Client: The target is Hemoglobin-1 from Phacoides pectinatus: MSLSAAQKDNVKSSWAKASAAWGTAGPEFFMALFDAHDDVFAKFSGLFKGAAKGTVKNTPEMAAQAQSFKGLVSNWVDNLDNAGALEGQCKTFAANHKARGISAGQLEAAFKVLAGFMKSYGGDEGAWTAVAGALMGMIRPNM

The starting design is a 65-residue minibinder: MTPDQRERAKLKRQILDTVRRVNEKARRAGEPPLFFVNPVSVAASNLNKEDSKVMLKAVRKILAS

The predicted pose of the binder on its target:
Amino acid sequence: MSLSAAQKDNVKSSWAKASAAWGTAGPEFFMALFDAHDDVFAKFSGLFKGAAKGTVKNTPEMAAQAQSFKGLVSNWVDNLDNAGALEGQCKTFAANHKARGISAGQLEAAFKVLAGFMKSYGGDEGAWTAVAGALMGMIRPNM
Amino acid sequence: MTPDQRERAKLKRQILDTVRRVNEKARRAGEPPLFFVNPVSVAASNLNKEDSKVMLKAVRKILAS
């Protein structure tokens, strides 16, 4: 992993801010993702029982998905200095998303939306893009 | 194990048990599972108590719906 100490610090600090507000920020992130990528939203049709995109933001399904994502990202951020742990986590993540029919391109699109989204929480888009690149380097071979 | 560690472990078990019941309800209705249990298990292991309670409340609402 080729992230600088400053990049890691920015990712950790901005994630801490977003995490503190995730009850609001989490659903907003997923709506941004779904608005930018209809094909990604389509992969959540089962979770939302076929509901229209405009109706899903304030649902228990969204709350559960947002909390699941929070736990996952927190795990990555806590292990930015532990490449072996990240690699193991990424193998499991890749296998799970492959089983759901989610492509590497769709995961990359989600990371790109996240990198832009985190700017509102003091995130440096370059730093989050570098983290996403490192994660995708470990994810893509296992898809 | 500390009382805090016991409470977090209990919340994780409750989340996973509820998710399995949500998936079983979907299966009985001829529908695919709403959640993949392994990713939820990983996520729940990394949620603090407050966040775990939020998630548990959400999956319980899904089960009851």

How does it sit?

Consultant: These structures and binding outcomes are all predictions, with no measurements behind them. The binder's second helix meets target S68, G71, N75 and N96, while its third lies along the target helix from P60 to K70. In a binder loop, L34 and F35 cover target L47, and F36 reaches target R100.

Client: Binder P39, in the second helix, rests against target N96. Could P39D cost the binder some grip?

Consultant: No, the predicted grip tightens. D39 hydrogen-bonds to target N96, which proline's side chain cannot do, and binder N38 and N46 gain hydrogen bonds to target N96 and N75, respectively. That polar pairing probably explains the gain. This candidate becomes the parent sequence.

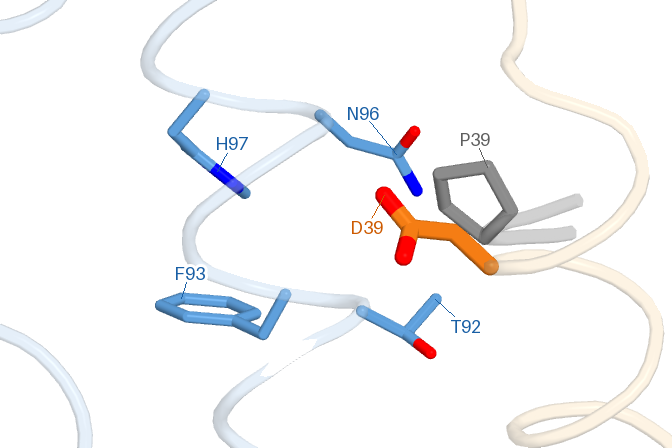
P39D near target T92, F93, N96 and H97, with the old side chain gray, the new one orange and target residues blue. In every panel, a dashed line is a polar contact in that particular model; the text goes by what most predictions agree on, which may be fewer bonds.

Client: Neighboring binder N38 touches target T92 and hydrogen-bonds to N96. What happens if we go with N38H?

Consultant: Predicted binding gets weaker. Histidine still touches target T92 but loses the bond to N96, suggesting that its ring cannot stand in for the smaller amide. Binder N38 stays.

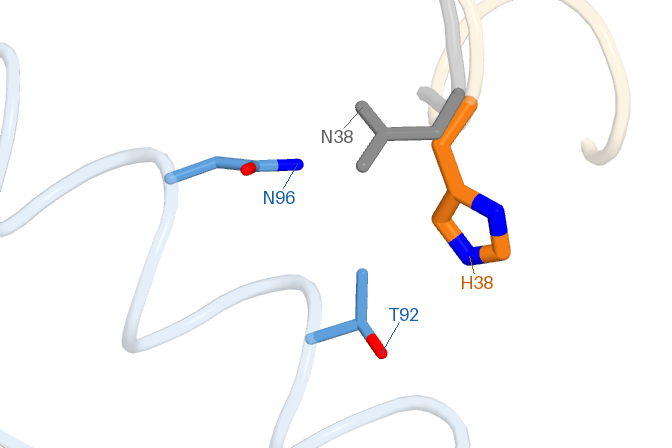
N38H beside target T92 and N96.

Client: Binder I62, in the third helix, contacts target P60 and E61. Should I worry that I62Y might wreck binding?

Consultant: Yes, binding is predicted to worsen greatly. Tyrosine leaves target P60 and reaches target K49 and L47, hydrogen-bonding to the latter's backbone. The large ring may not fit where isoleucine sits, and the new bond does not compensate.

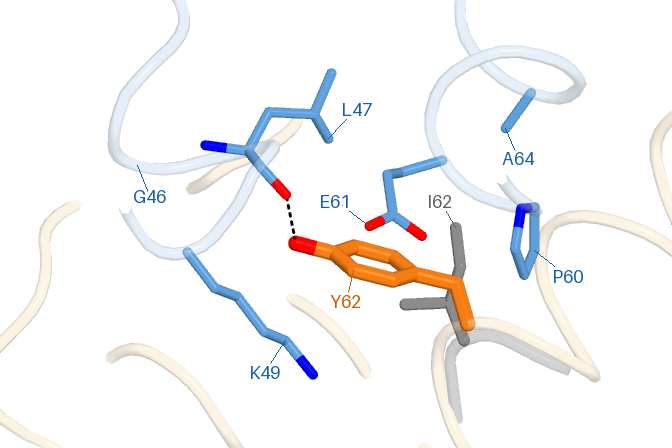
I62Y among target L47, K49, P60 and E61.

Client: Binder V54, on the same helix, leans on target Q67. How should V54K rank against the parent sequence?

Consultant: Below it in predicted binding. Lysine only grazes target Q67, and binder D51 loses its backbone hydrogen bond to that residue. Compact valine probably supports this patch better than a flexible, charged chain.

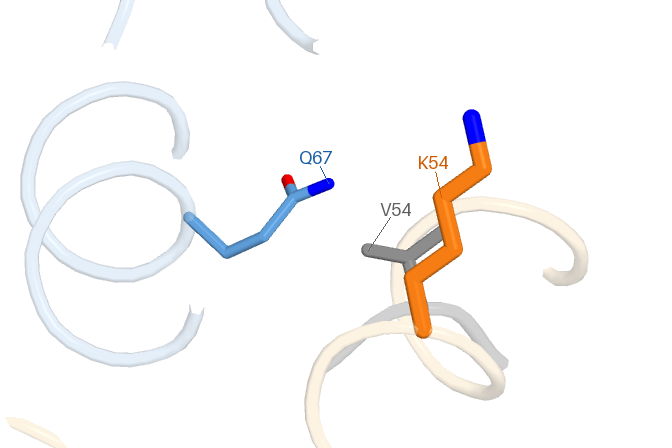
V54K beside target Q67.

Client: Binder loop residue P33 has no lasting target contact, and third-helix M55 touches target Q67 and S68. Up, down or flat for P33D with M55L?

Consultant: Up, by prediction, and both changes join the parent sequence. D33 makes a backbone hydrogen bond to target R100, while L55 sits against target A64 and Q67. Either loop anchoring or leucine's fit could be responsible.

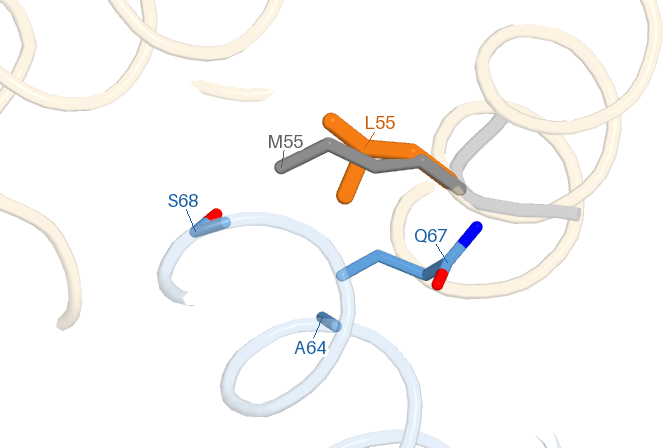
M55L with target A64, Q67 and S68.

Client: Binder L34 covers target L47, and second-helix N46 touches target G71 and hydrogen-bonds to N75. Could L34I with N46V cost some grip?

Consultant: Yes, the modelled grip loosens. I34 adds contact with target K49, but valine cannot hydrogen-bond to target N75, and binder D33 loses its bond to target R100. Those losses may matter, though neither change can be blamed alone.

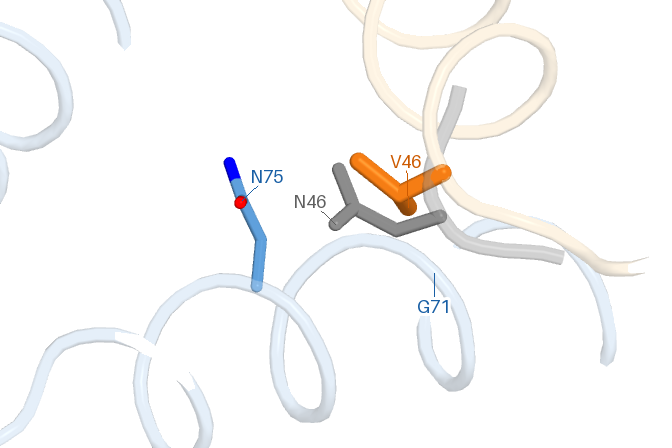
N46V beside target G71 and N75.

Client: Binder F36 lies against target N96, H97 and R100, second-helix A43 against target S68 and G71, and binder I62 against target P60 and E61. What happens with F36N, A43T and I62V?

Consultant: Predicted binding gets much weaker. N36 only brushes the target and T43 loses target G71, while V62 keeps its partners. Losing the aromatic ring and crowding the alanine site are both plausible causes.

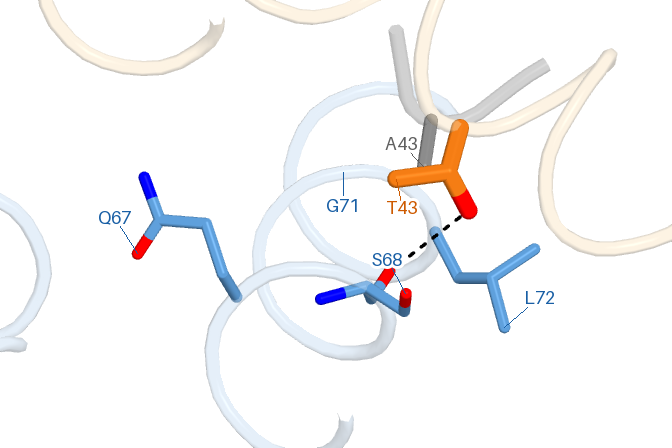
A43T among target Q67, S68, G71 and L72.

Client: Binder L34 touches target L47, binder N38 now just skims target T92 and N96, and binder A43 meets target S68 and G71. Should L34Q, N38D and A43L together worry me?

Consultant: Yes, binding is predicted to worsen sharply. Q34 makes only glancing contacts and D38 none that persist. L43 keeps alanine's partners, but binder V42 loses target L72 and N75. A less hydrophobic loop or a displaced helix could contribute.

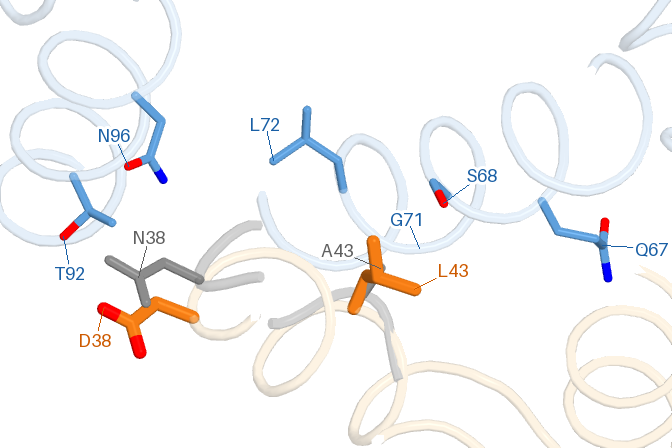
A43L and N38D with target S68, G71, L72, T92 and N96.

Client: The binder's own K49, in the third helix, has no stable target contact. Where should K49V rank?

Consultant: About level with the parent sequence in predicted binding. Valine does not engage the target either, which is probably why. The change is not kept.

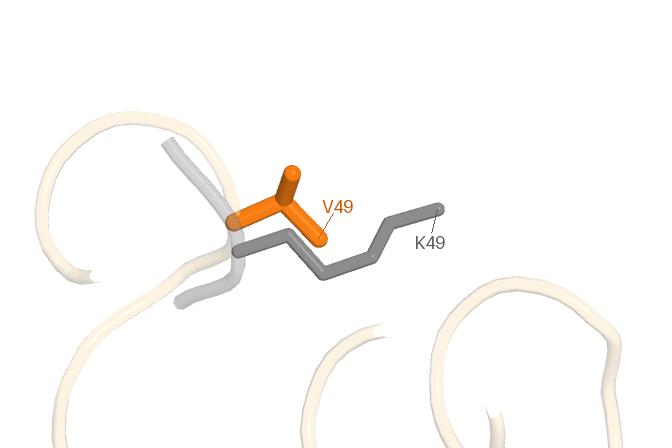
K49V, with no target residue near enough to draw.

Client: Binder E24, in the first helix, also sits off the interface. Up, down or flat for E24R?

Consultant: Flat, by prediction. Arginine finds no partner, so the charge reversal is presumably too remote to matter. E24 stays.

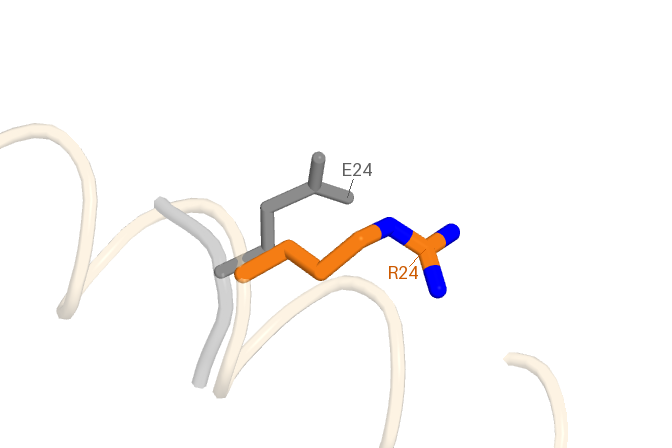
E24R, with no target residue in drawing range.

Client: The binder's own L47, in a loop, touches target K70 and G71, and third-helix A58 touches target A63 and A64. Could L47M with A58P loosen the grip?

Consultant: No, the expected grip stays much as before. M47 makes only light contact, while P58 adds target P60. Elsewhere, binder D39 gains a salt bridge to target R100 as binder D33 loses its bond there. Gains and losses may cancel, and neither change is kept.

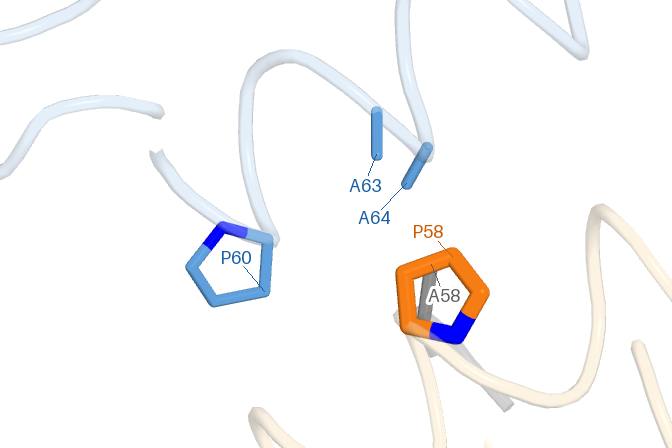
A58P beside target P60, A63 and A64.

Client: Binder L34 still rests on target L47, and binder A43 on target S68 and G71. What happens with L34R and A43L?

Consultant: Computed binding gets weaker. R34 hydrogen-bonds to the backbone of target L47 and forms a salt bridge with target E61, but approaches the positive target K49. L43 trades target G71 for L72. Charge repulsion or added bulk may outweigh the new bonds.

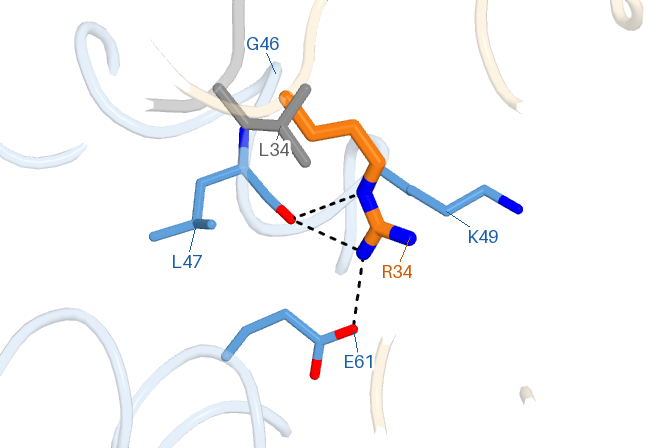
L34R among target G46, L47, K49 and E61.

Client: Binder P32 in the loop and E50 in the third helix lack lasting target contacts, while binder K61 touches target P60. I'm worried about P32L, E50R and K61A together. Should I be?

Consultant: No, they are predicted to enhance binding, and all three enter the parent sequence. L32 lies against target R100, A61 retains target P60, and R50 stays off the interface. The second helix gains contacts with target L72, Q89 and F93, although binder N46 loses its hydrogen bond. Broader packing may explain the gain, but no single change can claim it.

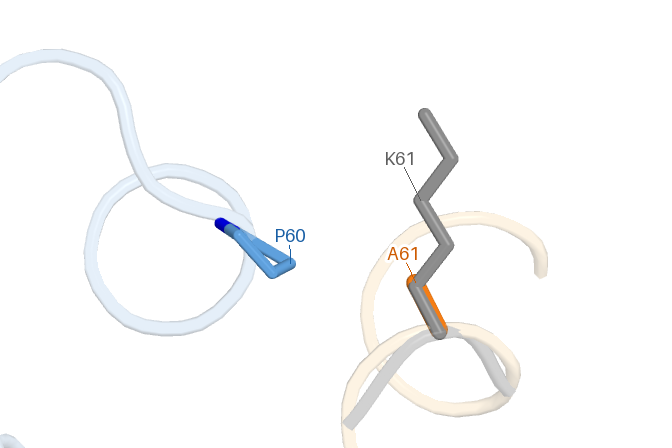
K61A beside target P60.

Client: Binder A43 now nestles against target S68, G71 and L72. How should A43F rank?

Consultant: Far below the parent sequence in predicted binding. Phenylalanine touches the same residues, but binder D39 and V42 lose target L72, and D39 also loses target F93. The ring probably props the helix away from a surface that alanine lets it approach.

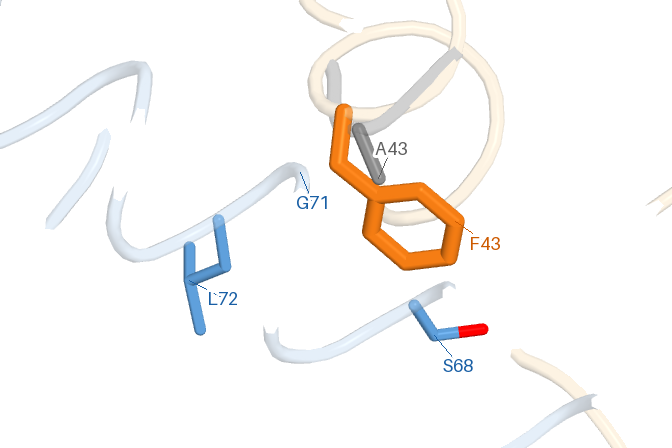
A43F against target S68, G71 and L72.

Client: Binder F36 contacts target N96, H97 and R100, binder N46 meets target G71 and N75, and binder V54 meets target Q67. Up, down or flat for F36Y, N46G and V54I?

Consultant: Down, by prediction. Y36 keeps only target R100, G46 scarcely reaches the target, and I54 retains target Q67. Reduced packing at binder positions 36 and 46 is a plausible cause, and glycine may also destabilize the helix.

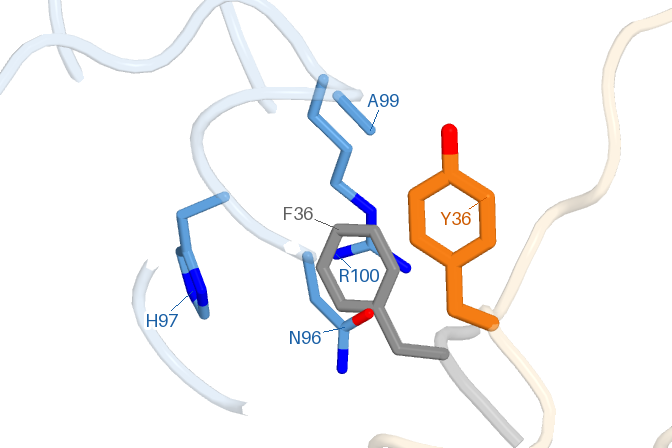
F36Y with target N96, H97, A99 and R100.

Client: Binder A58 faces target A63 and A64. Could A58D cost some grip?

Consultant: Yes, the predicted grip loosens. Aspartate leaves both alanines and touches target P60 instead. This small nonpolar patch probably disfavors a charge, consistent with its tolerating proline in the earlier paired change.

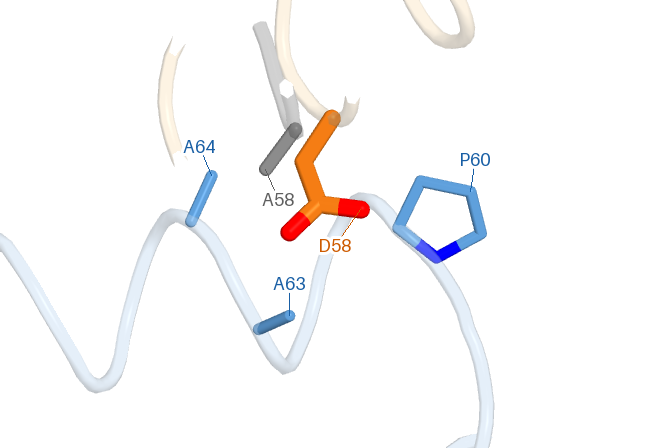
A58D near target P60, A63 and A64.

Client: Which candidate is best overall?

Consultant: The one carrying P32L, P33D, P39D, E50R, M55L and K61A: MTPDQRERAKLKRQILDTVRRVNEKARRAGELDLFFVNDVSVAASNLNKRDSKVLLKAVRAILAS

It is predicted to bind far better than the starting design, with a confidently modelled interface.

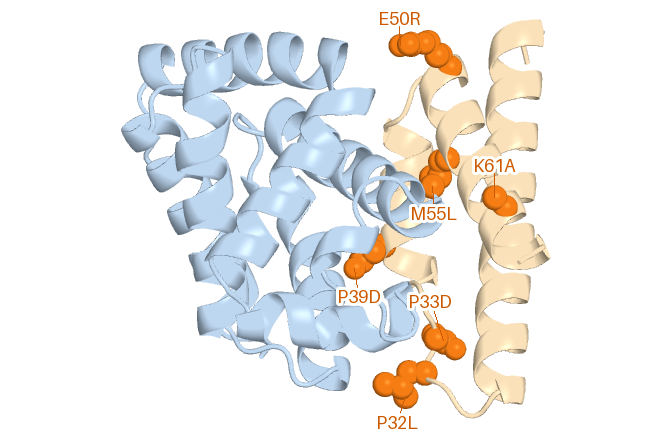
The final complex, with the target pale blue, the binder pale orange and side chains that differ from the start as orange spheres.

Client: So what does this target want from a binder?

Consultant: The predictions favor a largely hydrophobic binder loop, with L34 and F35 over target L47, and L32 and F36 against target R100, where binder D33 adds a backbone hydrogen bond. In the second helix they favor short polar side chains, N38 and D39, bonding to target N96, and a tiny A43 facing target G71 and L72. Along the third, binder D51 pairs with target K70, while nonpolar V54, L55, A58 and I62 follow the target helix.

They disfavor aromatic bulk at binder positions 43 and 62, histidine at 38, lysine at 54 and aspartate at 58. Candidates replacing binder L34, F36 or N46 also fare worse, though always alongside other changes. Above all, the predictions favor preserving close packing, since an added hydrogen bond or salt bridge often fails to make up for disturbing it.